# Reshaping an antibody Fv against a tetratricopeptide repeat protein

The surface this antibody covers combines an acidic loop, a partly hydrophobic helix face and a stretch near the N-terminus. It belongs to a tetratricopeptide repeat protein from Pseudomonadota, possibly one domain of a larger chain. The structures and the effects on binding are all computed, and none is measured.

Target sequence: MPTENVIQKSAALRGKGKFDDAIELIERSIHNIDPDTKVIAWLEAFRAAKEKGDQALTRKYAELVASEEPDMPSVQDYL

Starting Fv: VH: EVQLQQSGADLVKPGASVKLSCTASGFTGTYSVVHWVKQRPEQGLEWIGRIIPQLGAIKYDPKFQGKATITTDTSSNTAYLQLSSLTSEDTAVYYCASLFLGKEFNMDYWGQGTSVTVSS VL: DIQMTQSPASLSASVGETVTITCRASGNIGNFLAWYQQKQGKSPQLLVYSASSLADGVPSRFSGSGSGTQYSLKINSLQPEDFGSYYCQHYYSYPRTFGGGTKLEIK

Here is the predicted structure of the unmutated complex.
């Protein structure tokens, strides 16, 4: 019985090095995710983009995280 | 099994402060969201606010700003609700809840509630 | 802020009856609407999320419907364990607000 939410599934894909899959999962799910957890979802996409080494995507997701939580420390250096 | 254990009932004097706790166990995810909900006797539910403990990200209903302060201690998996300048309007049961309401997947876990009584 | 107007505030019904509880939002909430049940002396429990999706373990006699600003919870063939209070809540934006509640009592 699945007990993982979409954010946990994305983190698992990132842990396997499947960065594009991790990002795509967040992107197709974001409009259906509880708005309280939207910042967590964008933060997972940010981490996948950063670990992929994609500077443009890293900045994109850093900006999306900051739009929800402006003072989030983990993304500040990438804005 | 996820469980949210709340602190015991409090009887407090007007003008004082109280700090309620909500300790989570059994969580396996990296992040959680903890909501606080107020219910006055024979009244409905009121959303106070929420915290994402791992991020320190907090949102309040504006009517509770200045009344309620949400904090966390991630080392003990505990969220706190502090209520200041207590009045009879603060007499209520306070619930913590961890909620994720996704289309393909939902989770709702509630603490047992903490009764706060402000004596007049 | 989006306000939820829930009706009726109280309702008496017999076992076996079908009842409908409604919530109206003051603005479009995009189906980000949950229904909770609260039995006397207990914590709330999720019944419905995303307007029409049943939470795990909820009997199929419960159904949610609606869109935009108008939402309903229908309970078919009431059972003794269904009596209690019901609340809608939107989670579209901050603050998240509950409806005023409906107390469902046995006739």
């Amino acid at each position: 019985m699945p007990t993982e939410n979409v954010i946990q599934k994305s983190a698992a894909l990132r842990g396997k090095g499947k960065f594009d899959d991790a990002i795509e999962l967040i992107e197709r799910s974001i409009h259906n995710i509880d708005p309280d957890t939207k910042v967590i979802a964008w933060l997972e996409a940010f981490r996948a983009a950063k670990e992929k080494g994609d500077q443009a995507l890293t900045r994109k997701y850093a900006e999306l995280v900051a739009s929800e939580e402006p003072d989030m420390p983990s993304v500040q250096d990438y804005l | 099994e996820v469980q949210l254990q709340q602190s015991g009932a409090d009887l407090v004097k007007p003008g004082a402060s109280v700090k309620l706790s909500c300790t989570a166990s059994g969580f396996t995810g990296t992040y959680s969201v903890v909501h606080w909900v107020k219910q006055r006797p024979e009244q409905g539910l009121e959303w106070i606010g929420r915290i994402i403990p791992q991020l320190g990200a907090i949102k309040y209903d504006p009517k509770f700003q200045g009344k309620a302060t949400i904090t966390t201690d991630t080392s003990s998996n505990t969220a706190y609700l502090q209520l200041s300048s207590l009045t009879s309007e603060d007499t209520a049961v306070y619930y913590c809840a961890s909620l994720f309401l996704g289309k393909e997947f939902n989770m709702d876990y509630w603490g047992q509630g903490t009764s706060v009584t402000v004596s007049s | 802020d989006i306000q939820m107007t829930q009706s009726p505030a109280s309702l008496s019904a017999s076992v076996g009856e079908t009842v409908t509880i409604t919530c109206r939002a003051s603005g479009n909430i995009g189906n980000f609407l949950a229904w909770y049940q609260q039995k006397q002396g207990k914590s709330p429990q999720l019944l419905v999320y995303s307007a029409s999706s049943l939470a795990d373990g909820v009997p199929s006699r419960f159904s949610g419907s609606g869109s935009g600003t108008q939402y309903s919870l229908k309970i078919n063939s009431l059972q003794p364990e269904d009596f209690g209070s019901y609340y809608c809540q939107h989670y579209y934006s901050y603050p998240r607000t509950f409806g005023g509640g409906t107390k469902l009592e046995i006739k």

Numbering is sequential along each chain. Binder residues carry HC (heavy chain) or LC (light chain), and unprefixed residues belong to the target.

At the outset, D36 in the acidic loop is ringed by HC V33, HC H35, HC R50, LC Y94 and LC R96. CDR-H1 and CDR-H2 cover I40 and L43 on the helix, while CDR-H3 lies against P2, T3, N5, N32 and T37.

## Step 1: HC Y31H

HC Y31H likely gives a binder on par with the running best, here the starting design. The CDR-H1 tyrosine lies across I40, L43 and R47 and hydrogen-bonds to R47. The smaller histidine keeps I40 and trades the rest for I7, while LC R96 loses its salt bridge to D34. Either ring seems adequate here, and the tyrosine stays.

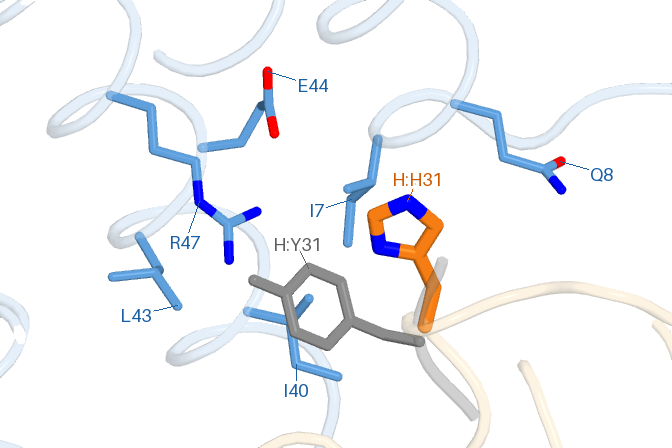
HC Y31H near I7, I40, L43 and R47, with the old side chain gray, the new one orange and target residues blue. Dashes in these pictures mark polar contacts in a single prediction; the description keeps to bonds found in a majority of the models.

## Step 2: HC T28V

The interface after HC T28V is plausibly as stable as before. This CDR-H1 threonine only grazes Q8. With valine, the backbone hydrogen-bonds to Q8, and the bridge from LC R96 to D34 again drops out. The new bond makes no use of the side chain, and the mutation is not kept.

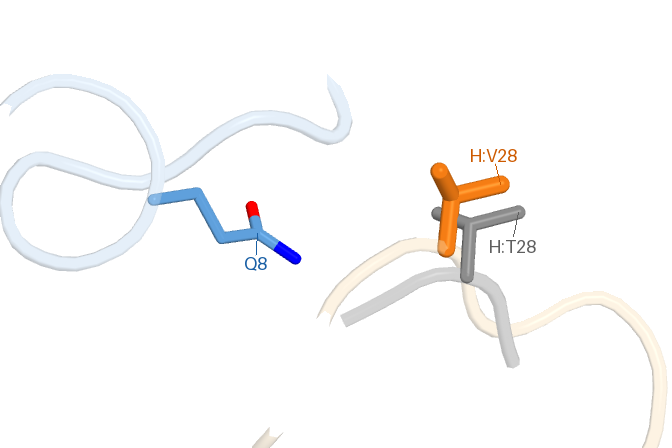
HC T28V beside Q8.

## Step 3: HC F105W

The HC F105W variant is predicted to keep the affinity of the running best. In CDR-H3, phenylalanine rests against P2, T3 and N5, whereas tryptophan meets N5 and V6. The larger ring apparently just exchanges one patch for another, so phenylalanine remains.

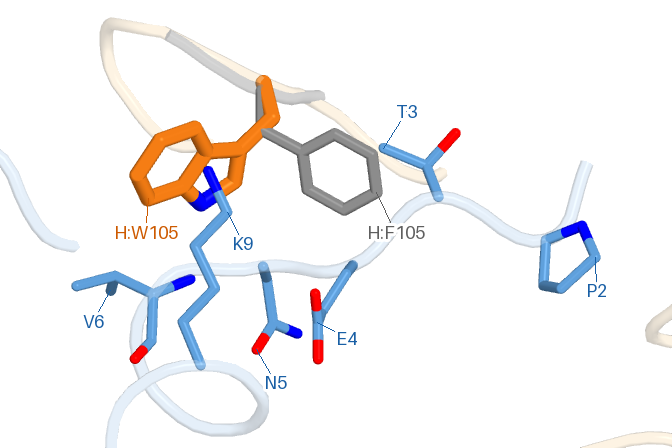
HC F105W with P2, T3, N5 and V6.

## Step 4: LC Y92H

With LC Y92H, the binder is likely level with the running best. Both rings only brush P35 from CDR-L3, so there is presumably little to gain or lose. We still hold the starting design.

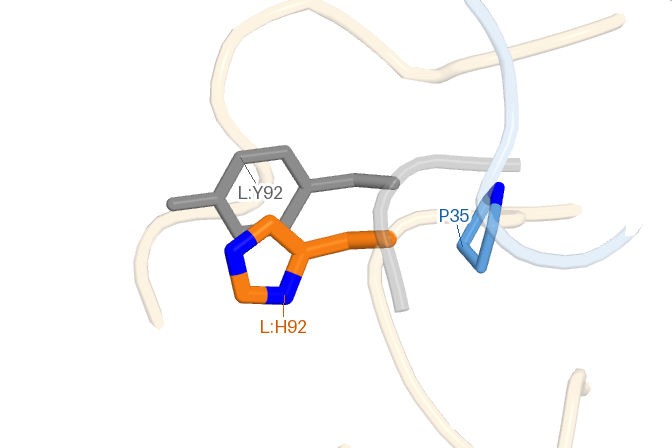
LC Y92H next to P35.

## Step 5: HC G29R + LC Y91R

HC G29R + LC Y91R plausibly leaves the stability of the interface unchanged. In CDR-H1, glycine skims Q8, and the arginine replacing it finds no lasting partner. In CDR-L3, arginine lies against D34 as tyrosine does, without the salt bridge its charge might suggest. HC K103 also leaves N32. Neither mutation is retained.

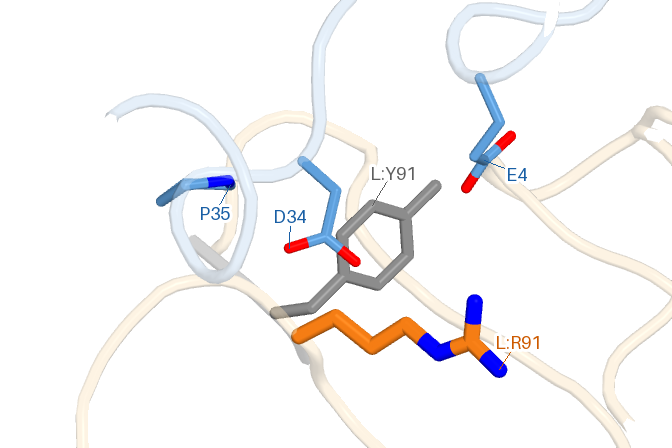
LC Y91R near E4, D34 and P35.

## Step 6: HC F100M + HC F105G

The HC F100M + HC F105G variant is expected to gain affinity for the target. Both CDR-H3 rings go: HC F100 sits against N5 and T37, and HC F105 against P2, T3 and N5. Methionine makes only glancing contact with D34 and T37, and glycine has no consistent partner.

Thinner contacts do not explain the gain. A slimmer, more flexible loop may settle more easily, but we cannot credit either mutation alone. The pair becomes the running best.

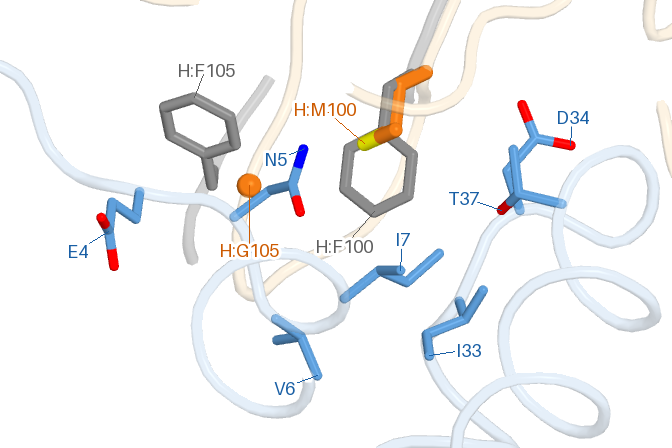
HC F100M + HC F105G with N5, D34 and T37.

## Step 7: LC R96F

LC R96F likely makes a better binder than the running best. The CDR-L3 arginine forms a salt bridge with D36, whereas phenylalanine lies against both P35 and D36. The pose shifts: HC L101 reaches D36, and the backbones of HC L101 and HC G102 hydrogen-bond to N5 and T37 respectively, although HC I52 loses I40.

Aromatic rings suit proline, and that fit, together with the reseated CDR-H3, may outweigh the lost ion pair. The mutation is carried forward.

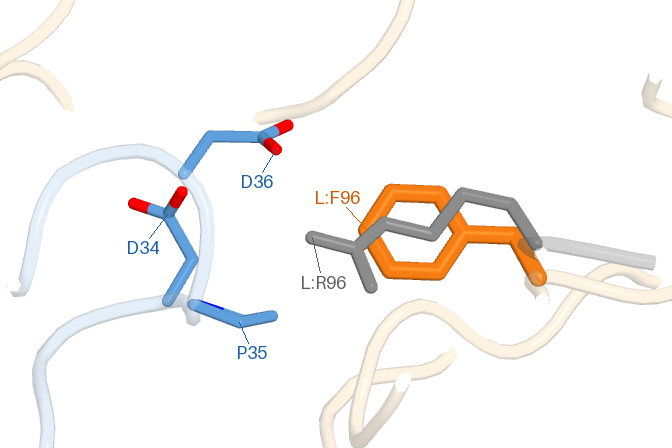
LC R96F beside D34, P35 and D36.

## Step 8: HC K59Y

After HC K59Y, the interface is plausibly far less stable. The CDR-H2 lysine hydrogen-bonds to the backbone of E68, while tyrosine makes no persistent contact. HC V33 gains contact with D36, which evidently does not compensate. A flexible, positive side chain probably suits the acidic E68 and E69 corner better than a rigid ring, and lysine stays.

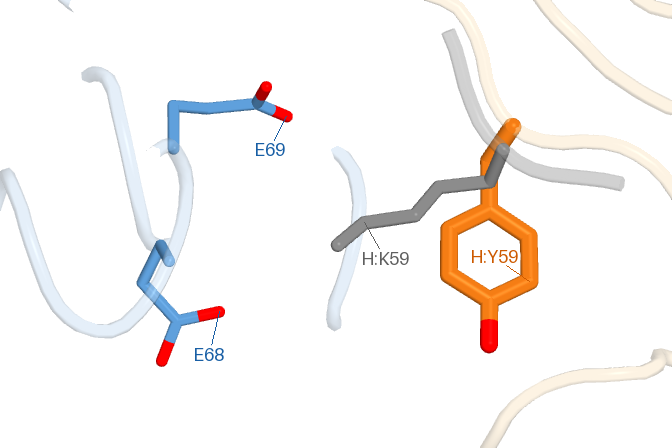
HC K59Y with E68 and E69.

## Step 9: HC K103E + LC F96R

The HC K103E + LC F96R variant is predicted to lose affinity. In CDR-H3, lysine only brushes N5, whereas glutamate engages N32 through packing and hydrogen bonds, including a backbone pairing. The restored arginine recovers its salt bridge to D36 but gives up P35.

The pose shifts, bringing HC I52 onto I40, LC F32 onto P35 and the HC L101 backbone to D34, but undoing the CDR-H3 contacts gained in step 7. That fits a preference for phenylalanine at LC 96, though an extra negative charge near an acidic surface could also contribute. Both mutations are dropped.

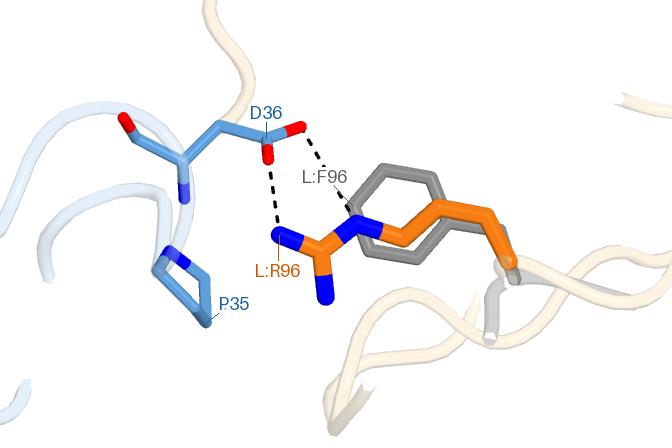
LC F96R at P35 and D36.

## Step 10: HC I52L + HC E104S

HC I52L + HC E104S yields a binder likely comparable to the running best. In CDR-H2, leucine skims D36 and V39 just as isoleucine does. In CDR-H3, serine gives up the glutamate's contact with T3, and the bond from HC G102 to T37 disappears. These losses seem affordable, but the pair offers no advantage and is set aside.

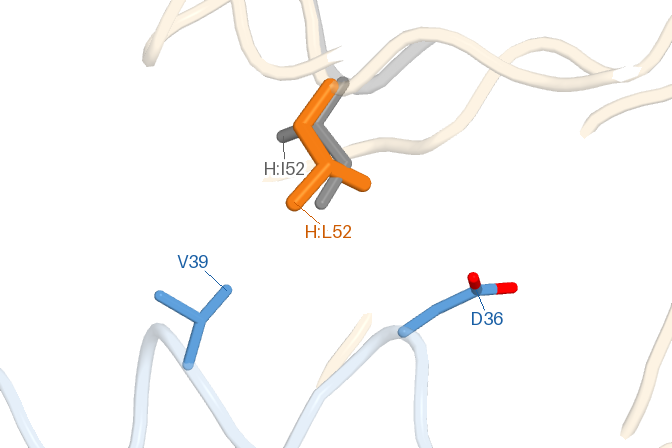
HC I52L near D36 and V39.

## Step 11: HC G102S

The interface with HC G102S is plausibly much less stable. The glycine backbone hydrogen-bonds to T37, whereas serine bonds to the backbone of N32 in a shifted pose. HC K103 also pairs with N32, HC M100 meets N5 and HC I52 meets I40. However, HC L101 loses N5 and D36, and LC F32 loses N32.

Glycine allows backbone angles that other residues resist, so even a small side chain may force CDR-H3 into a poorer arrangement. Glycine is retained.

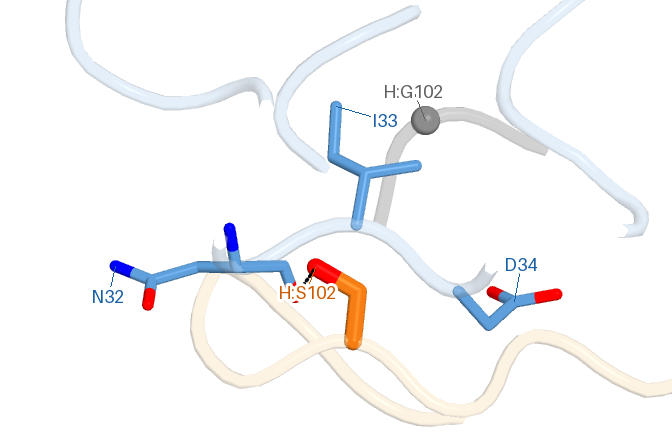
HC G102S near N32, I33 and D34, with the old binder laid onto the new pose.

## Step 12: HC I52W

The HC I52W variant is expected to lose a great deal of affinity. Isoleucine lightly touches D36 and V39, while tryptophan presses against T37 and I40. Around it, HC L101 loses D36, HC G102 loses T37, and LC Y94 loses its hydrogen bond to the P35 backbone. Since leucine is tolerated in step 10, the likely problem is bulk that displaces neighbouring loops. Isoleucine stays.

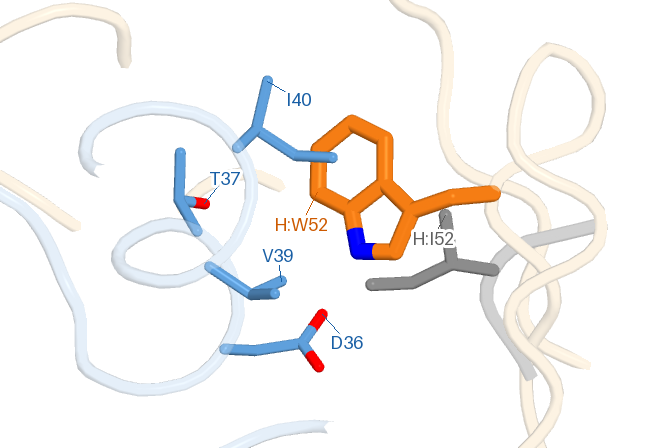
HC I52W among D36, T37, V39 and I40.

## Step 13: HC D108L

HC D108L likely produces a far better binder than the running best. The aspartate, at the base of CDR-H3, has no stable partner on the target. Leucine meets M1, and as the pose shifts, HC L99 joins it there. HC V33 gains D36 and HC I52 regains I40, while HC L101 loses D36, HC G102 loses T37 and LC F32 loses I33.

Replacing a charge with a hydrophobic side chain probably creates a sheltered site for the terminal methionine. This is the new running best.

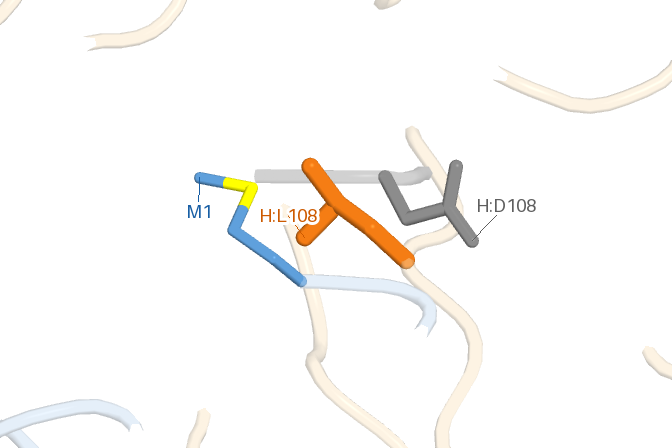
HC D108L with M1.

## Step 14: HC R50K + HC L99K

With HC R50K + HC L99K, the interface is plausibly far less stable. In CDR-H2, arginine bridges to E69, but lysine merely grazes D36. In CDR-H3, the other lysine swaps the leucine's contact with M1 for a salt bridge to D34.

HC L101 gains I40 and LC F32 gains I33 and D34, yet the hydrogen bonds from HC G102 to N5 and from HC N106 to T3 vanish. A loosened N-terminus, the lost E69 bridge or both could be responsible. Neither mutation is kept.

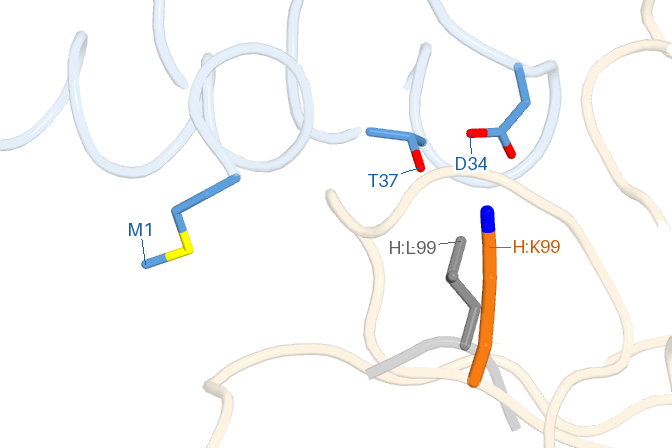
HC L99K with M1, D34 and T37.

## Step 15: LC Y94R

The LC Y94R variant is predicted to match the affinity of the running best. The CDR-L3 tyrosine rests against D36, while arginine forms salt bridges with D36 and E68. HC R50 also meets D36, and HC K59 bridges to E69. In exchange, HC V33 and HC H35 lose D36, and HC L101 loses T37. The gains and losses appear to cancel, so tyrosine remains.

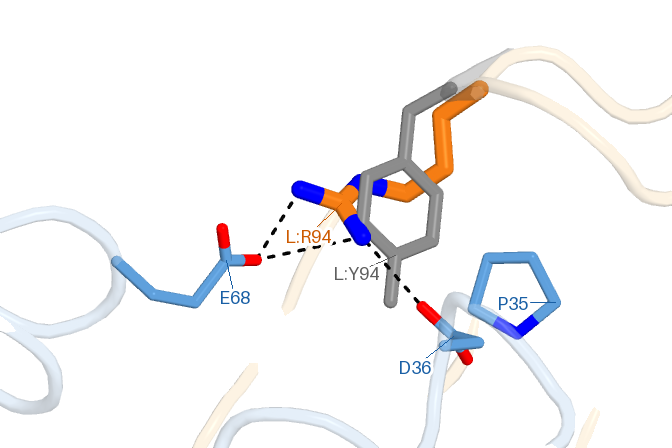
LC Y94R near P35, D36 and E68.

## The final design

The best design overall comes from step 13 and carries HC F100M + HC F105G + HC D108L + LC R96F. It is predicted to bind far better than the start, with a confidently modelled interface.

Final Fv: VH: EVQLQQSGADLVKPGASVKLSCTASGFTGTYSVVHWVKQRPEQGLEWIGRIIPQLGAIKYDPKFQGKATITTDTSSNTAYLQLSSLTSEDTAVYYCASLMLGKEGNMLYWGQGTSVTVSS VL: DIQMTQSPASLSASVGETVTITCRASGNIGNFLAWYQQKQGKSPQLLVYSASSLADGVPSRFSGSGSGTQYSLKINSLQPEDFGSYYCQHYYSYPFTFGGGTKLEIK

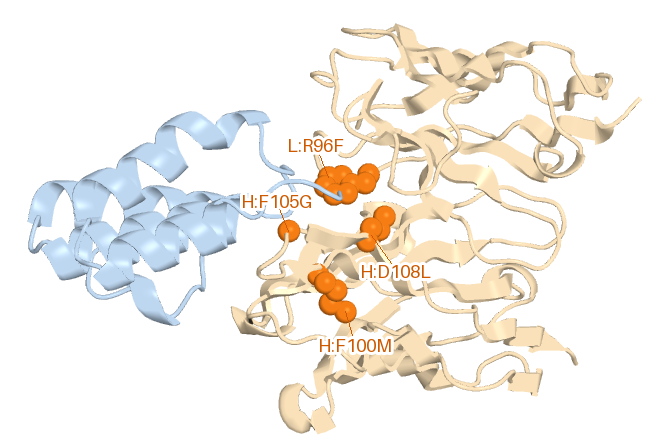
The whole final complex, with the target pale blue, the binder pale orange and side chains that differ from the start as orange spheres.

## What this target wants

The predictions favor hydrophobic enclosure of the N-terminus. HC L99, HC L108, LC Y91 and the framework residues LC L46 and LC Y49 surround M1. A CDR-H3 with glycine at HC 102, and with methionine and glycine together at HC 100 and HC 105, lets HC L101, HC G102 and HC N106 hydrogen-bond along T3 and N5.

Around P35 and D36, the models prefer phenylalanine to arginine at LC 96, alongside LC F32, LC Y91 and LC Y94, with HC H35 supplying a hydrogen bond. Positive charge appears best placed at HC R50 and HC K59, facing E69 and E68. HC Y31, HC I52 and HC L55 cover the helix, with a medium aliphatic side chain favored at HC 52.

The predictions argue against a bulky ring at HC 52, tyrosine at HC 59, serine at HC 102, aspartate at HC 108, and lysines at HC 50 and HC 99 together. Although this surface is acidic, none of the variants that add a salt bridge improves predicted binding.